The surface this binder covers on its target, a DUF6303 family protein from Streptomyces, is made of a strand, short helical stretches and the tail of the chain. It is largely nonpolar, with some polar side chains mixed in.

The target's sequence is: MEIKHDGTPYYAALVCSGTFGEPAAWTLHIVDEDGVMSEALFQWPCCSVPVPLLDRYDALAVIGFAPVTGGVEAWSWNECSREGAGSYFIATARVRPLRADELSAATGPTLKRLGM

We start from this 94-residue minibinder: SLITFLAGKLGGEIISPLIRPVDGKLYMTAKVKDEKGNITPYVIIVEEKYDKEFKRDVFIATIYREGEKEPEKIIYFDENLKELKVIDYKSKNQ

A model of the two together, with the target as the first chain:
């Protein structure tokens, strides 16, 4: 996915992809302006609860993104289901690429909060 | 960002990264595409440790080519992505 720094809208997608009998896991993706979702860029394995807000922002910073608007209300939660299949959850929020002046300042606190 | 920092140290563009926090470390798989278009798959482990030489906590990225037992490169850096020390096993063997 080519990242544009010209005001192009991006979204983060946080997906719970666990199935029956398997530990829940959450994956973080970037969605471009055409609605094309990237491969998983960050994964929290064995996590049965929604990823805390600050952990989401830390993971975004690691992969080069920042939220456009902070706070829990910036995330839109959807439960999705398929006929004859279980459900899964997708949370989305508007994000933007980190600016050049943000690239180094965002890393240290992020790494400590991600369990390092 | 951490990905941009590591791409610079590996001399290419990181494509298809996946990062997982496990037991207080970040585990990353990534492919690096160089200027010639060659793609090298890496496994990268980032951790925080106290370092006796620097007398402070530092971040350490240990970089392996996928499938290799020994690191190709070890990078020490601080919380601002400032390089403190590099051990480059590929350069030392030349």

Every structure and binding effect here is a computer prediction, not a measurement. In the starting model, binder Ile19 forms backbone hydrogen bonds with target Leu41 and Gln43, pairing strand with strand, while Leu18 and Pro21 rest against target Phe42. The binder's first helix meets target Val62 and Ile63, and its Leu26, Val46, Glu48 and Phe59 face the target's far end, from Gly108 to Met116. Each trial makes replacements in the best design so far and is compared with it.

The predicted effect of our first trial, Ile19Leu/Pro21Asp, on binding is severely detrimental. Both original residues contact target Phe42, and the variant cannot be placed reliably. A charge beside that aromatic ring may be costly, but the two replacements cannot be separated. We keep the starting design.

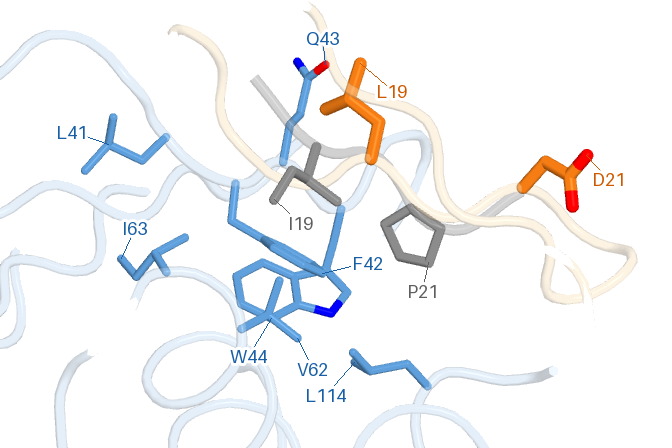
Ile19Leu/Pro21Asp laid onto the earlier pose near target Leu41, Phe42 and Gln43, with old side chains gray, new ones orange and target residues blue. Dashes in these pictures mark polar contacts in a single prediction; the discussion ignores those that don't recur across predictions.

As far as binding goes, Ser1Met/Leu81Gly is predicted to be beneficial. Ser1 offered a backbone hydrogen bond to target Leu103. Methionine bonds to Ala61 instead and lays its longer, nonpolar side chain against target Ala61, Leu103, Thr107 and Thr110. Binder Leu2 and Ile3 gain backbone bonds to target Val62, while Gly81 gives up most of leucine's contact with Ser104 and Thr107. A better seated helix may outweigh that loss. Both replacements go forward.

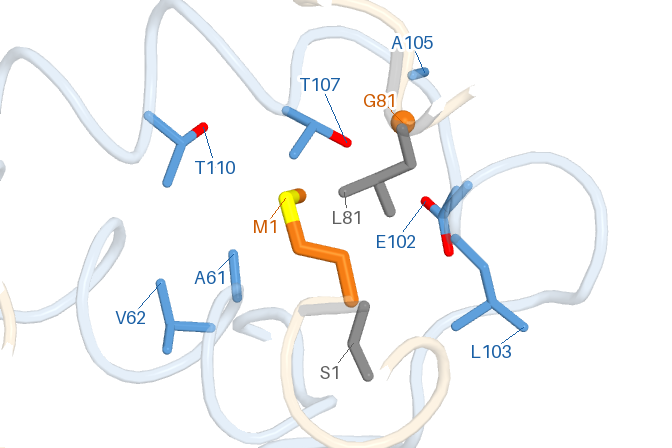
Ser1Met/Leu81Gly with target Ala61, Val62, Leu103, Thr107 and Thr110.

Next the binder is changed by Glu47Val, and predicted binding is impaired. Either side chain at this strand position only grazes target Met116, so the contacts do not explain it. Glu47 stays.

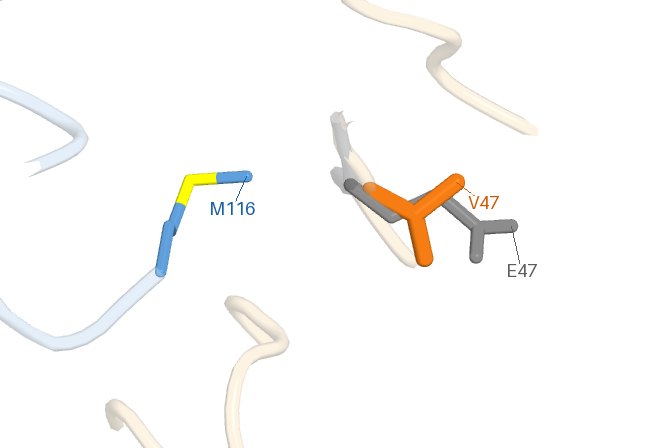
Glu47Val beside target Met116.

The modelled effect of Leu18Phe/Glu79Asp/Gly81Ile is favorable. Phenylalanine keeps leucine's contacts with target Ala40, Leu41 and Phe42, and its broader ring reaches Gln43. In a binder loop, Asp79 keeps a backbone bond to target Gly108, loses one to Thr107 and meets Pro109, while Ile81 restores packing against Thr107. Binder Met1 trades target Ala61 and Thr107 for Gly64. No single replacement can take the credit, and we adopt all three.

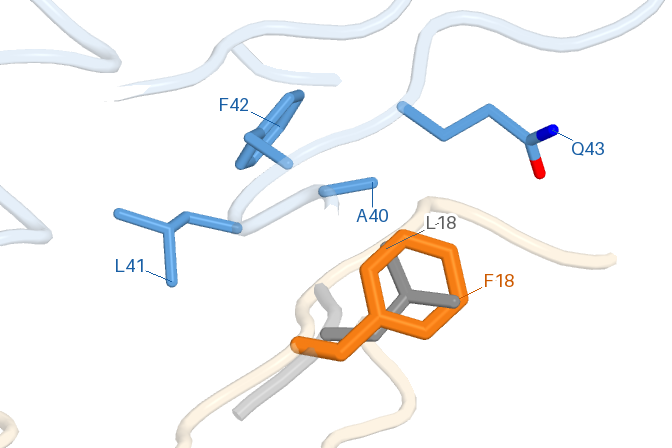
Leu18Phe with target Ala40, Leu41, Phe42 and Gln43.

For binding, Glu48Gln is computed to be very detrimental. Glu48, on the binder's third strand, forms a salt bridge with target Lys112. Glutamine is similar in size but uncharged, and hardly reaches Lys112 or Met116. The charge is probably what matters, and we keep it.

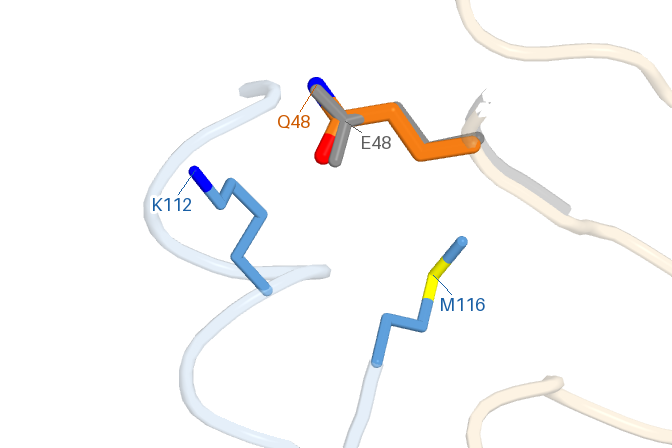
Glu48Gln with target Lys112 and Met116.

Now we make Leu26Tyr, and what follows is a sharp fall in predicted binding. Leucine, on the second strand, nestles against target Leu111 and Met116. With tyrosine, no dependable complex emerges, perhaps because a rigid ring with a hydroxyl fits poorly between those nonpolar side chains. Leucine remains.

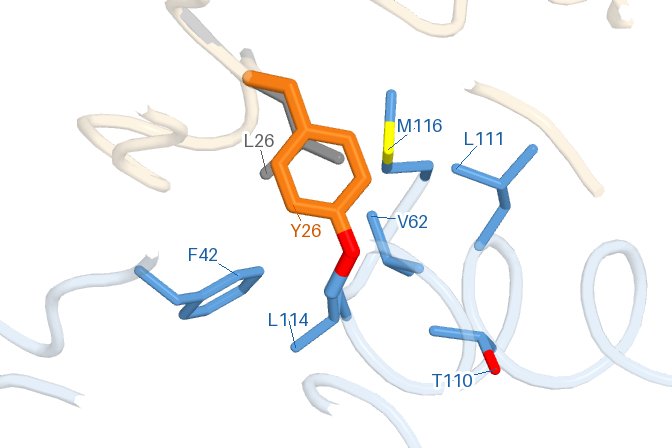
Leu26Tyr among target Phe42, Leu111, Leu114 and Met116.

The predicted effect of Ile81Trp is strongly detrimental. Isoleucine leans on target Thr107. Tryptophan contacts Ala106, Thr107 and Leu111, and hydrogen-bonds to Thr107 and the backbone of Ala105. But binder Leu2 and Leu26 both lose target Leu111, and Pro21 loses Gly115. The large ring seems to gain its contacts at its neighbors' expense, so Ile81 stays.

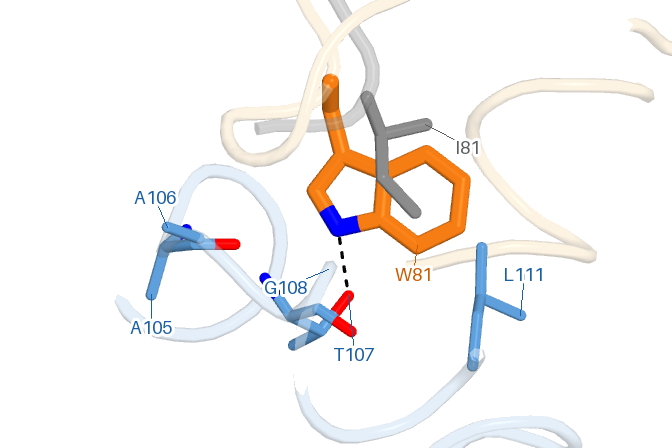
Ile81Trp with target Ala105, Ala106, Thr107 and Leu111.

In binding terms, Ile3Trp/Phe18Gln/Ile19Val is expected to be highly detrimental. Ile3 touched target Ile63, while Phe18 and Ile19 lay along the target's strand, and now the binder's placement is uncertain. Added bulk in the helix or lost nonpolar surface on the strand could be responsible. We keep none of the three.

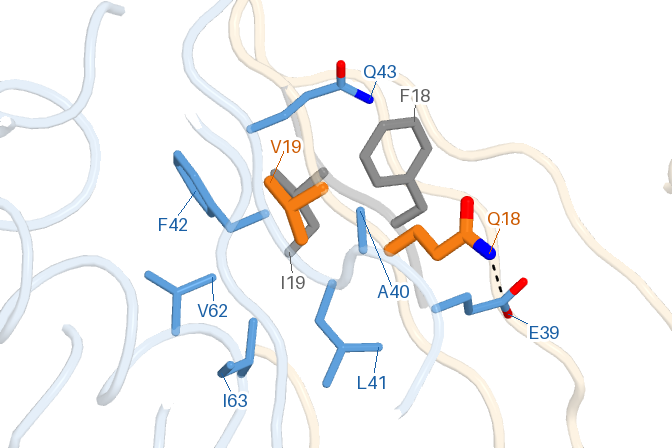
Phe18Gln/Ile19Val beside target Ala40, Leu41, Phe42 and Gln43.

The next change is Leu26Trp, and modelled binding is badly impaired. Leucine's fit against target Leu111 and Met116 again gives way to an unreliable model. With both aromatic residues faring poorly, space here looks limited, and we retain leucine.

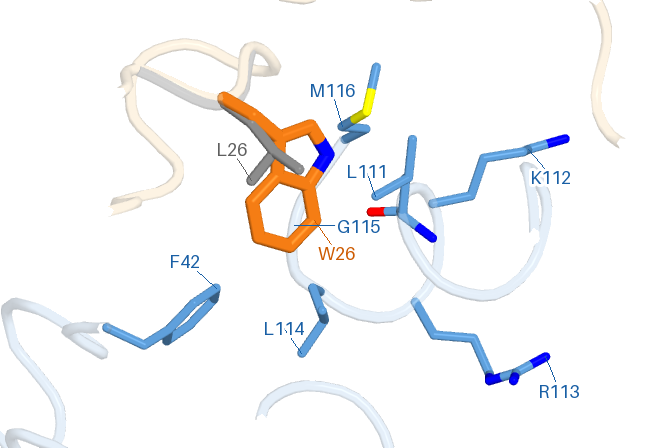
Leu26Trp laid onto the earlier pose near target Leu111, Leu114 and Met116.

The effect of Val46Met on predicted binding is favorable. Curiously, this third-strand position now makes less contact with target Met116. Elsewhere, binder Arg20 meets target Gln43 and Leu26 reaches Leu114, although Ile3 loses Ile63. Flexible methionine may let the surrounding interface settle, and it joins the best design so far.

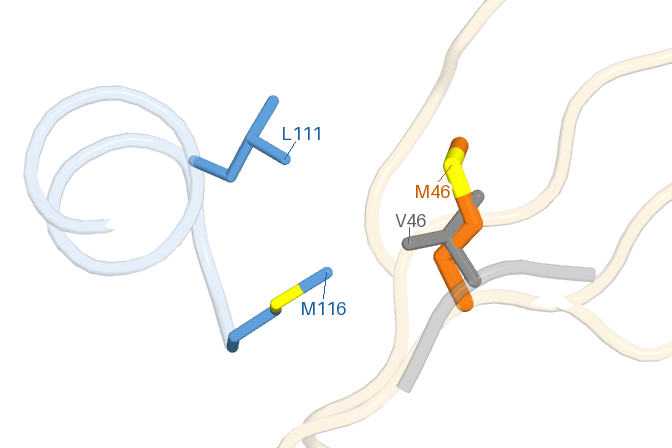
Val46Met with target Leu111 and Met116.

Where binding is concerned, Arg20Tyr/Ile81Gln is predicted to be severely detrimental. Arg20 lay against target Gln43 and Ile81 against Thr107, and the variant finds no convincing position. We cannot tell whether the new ring on the strand or the polar amide in the loop is to blame. Both are dropped.

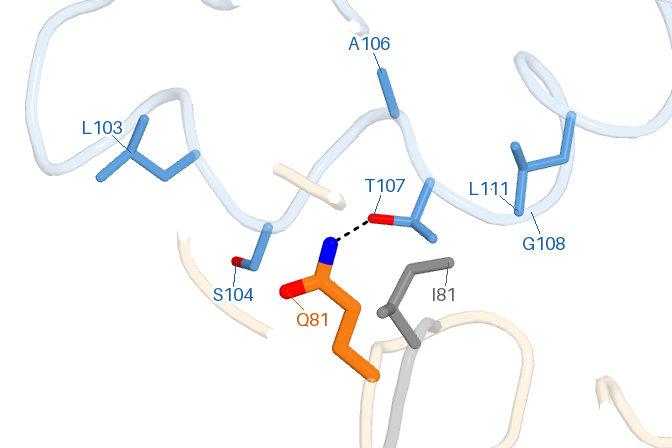
Ile81Gln near target Ala106, Thr107 and Leu111.

We return to Glu48Gln, now with Met46 in place, and predicted binding drops steeply. The salt bridge to target Lys112 disappears again, and binder Phe59 also loses touch with that lysine. The repetition strengthens the case for a negative charge, so Glu48 is kept.

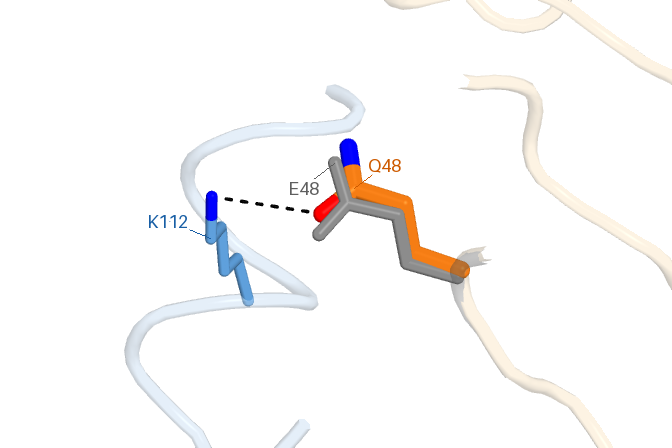
Glu48Gln beside target Lys112.

The computed effect of Phe18Leu/Pro21Gln is very unfavorable. Leucine gives up the ring's contact with target Gln43. Gln21 keeps proline's contacts with Phe42 and Pro45 and adds hydrogen bonds to the backbone of target Gln43 and Leu114. Yet binder Leu2 and Leu26 lose target Leu111, and Asp79 loses Pro109. The new bonds apparently cannot make up for the lost packing, and the pair is set aside.

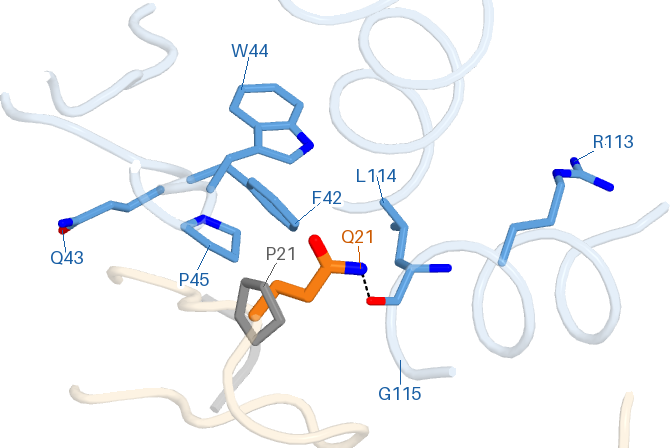
Pro21Gln with target Phe42, Gln43, Pro45 and Leu114.

For binding the target, Met46Tyr is predicted to be strongly detrimental. Tyrosine presses against target Met116, which methionine only brushed. Some contacts appear elsewhere, but binder Leu26 loses target Leu111, Pro21 loses Gly115 and Asp79 loses Pro109. The ring may be nudging the partners out of register. Met46 stays.

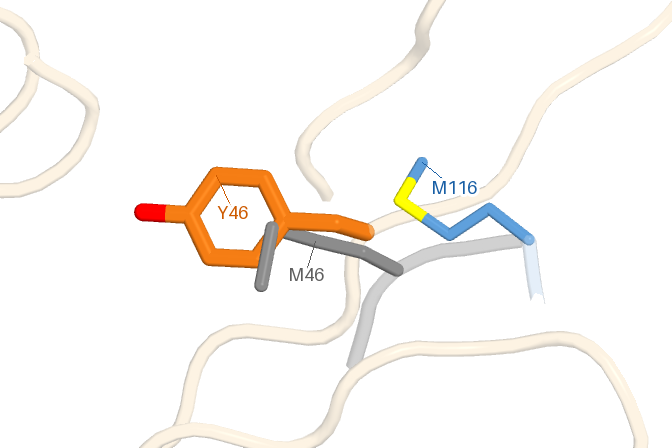
Met46Tyr beside target Met116.

The binder is then changed by Ile3Lys, and expected binding suffers greatly. Isoleucine only skims target Val62 by now, and lysine finds no lasting partner. The binder shifts, with Arg20 leaving target Gln43 and Leu26 leaving Leu114. A charge may be unwelcome on this nonpolar side of the helix, so we keep Ile3.

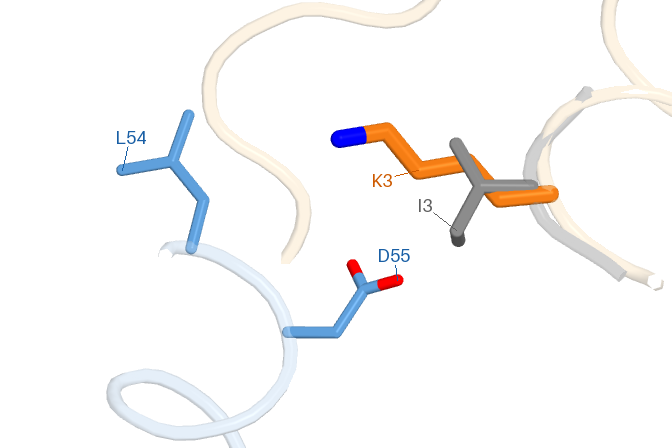
Ile3Lys with target Leu54 and Asp55, the old binder laid onto the new pose.

The predicted effect of Tyr27Lys is favorable. Neither residue at this second-strand position makes steady contact with the target, and the only change at the interface is that binder Pro21 loses target Gly115. The contacts offer no explanation, but Lys27 goes forward.

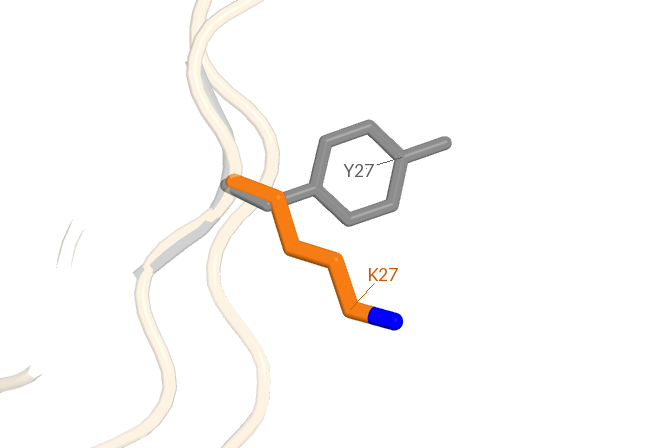
Tyr27Lys, with no target residue near enough to draw.

As for Met46Ala, it is modelled as detrimental to binding. Alanine, like methionine, makes only glancing contact with target Met116, so the reason is not visible there. Methionine outperforms smaller valine and alanine as well as bulkier tyrosine, which suggests a preference for length with flexibility. We keep it.

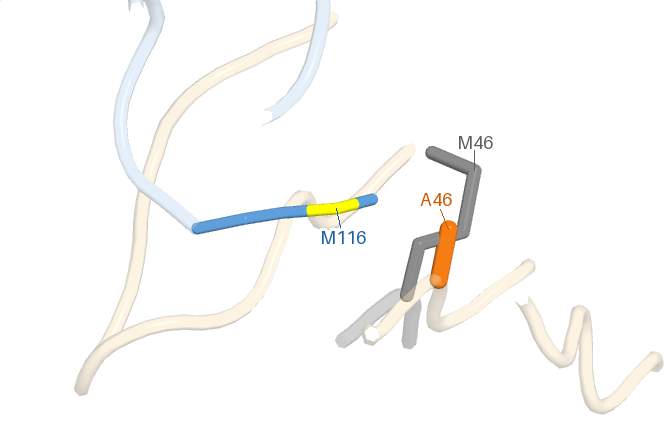
Met46Ala beside target Met116.

That leaves the best design overall, carrying Ser1Met/Leu18Phe/Tyr27Lys/Val46Met/Glu79Asp/Leu81Ile. It is predicted to bind far better than the starting design, with a confidently modelled interface.

Its sequence is: MLITFLAGKLGGEIISPFIRPVDGKLKMTAKVKDEKGNITPYVIIMEEKYDKEFKRDVFIATIYREGEKEPEKIIYFDDNIKELKVIDYKSKNQ

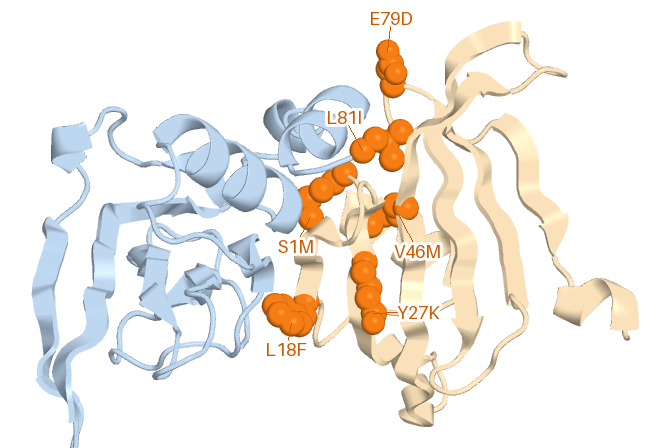
The final complex, target pale blue and binder pale orange, with side chains that differ from the start as orange spheres.

So what does this target want? The predictions favor a binder strand paired with target Leu41 and Gln43 through the backbone at position 19, with nonpolar Phe18, Ile19 and Pro21 covering target Phe42, although those side chains were only tested in combinations. They favor leucine at binder position 26, against target Leu111, Leu114 and Met116, and a negative charge at 48, opposite target Lys112. Binder Leu2, Phe59 and Phe77 complete the nonpolar cover, while Asp79 bonds to the backbone of target Gly108. At the margins, the preferred residues are flexible methionine at binder position 46, moderately sized isoleucine at 81 and, for reasons the contacts leave open, Lys27 and Glu47.

The predictions argue against aromatic rings at binder positions 26 and 46, tryptophan at 81, lysine at 3 and a neutral amide at 48. Be wary, too, of a replacement that makes new contacts while pulling binder Leu26 off target Leu111, because each time that happens here, predicted binding falls sharply.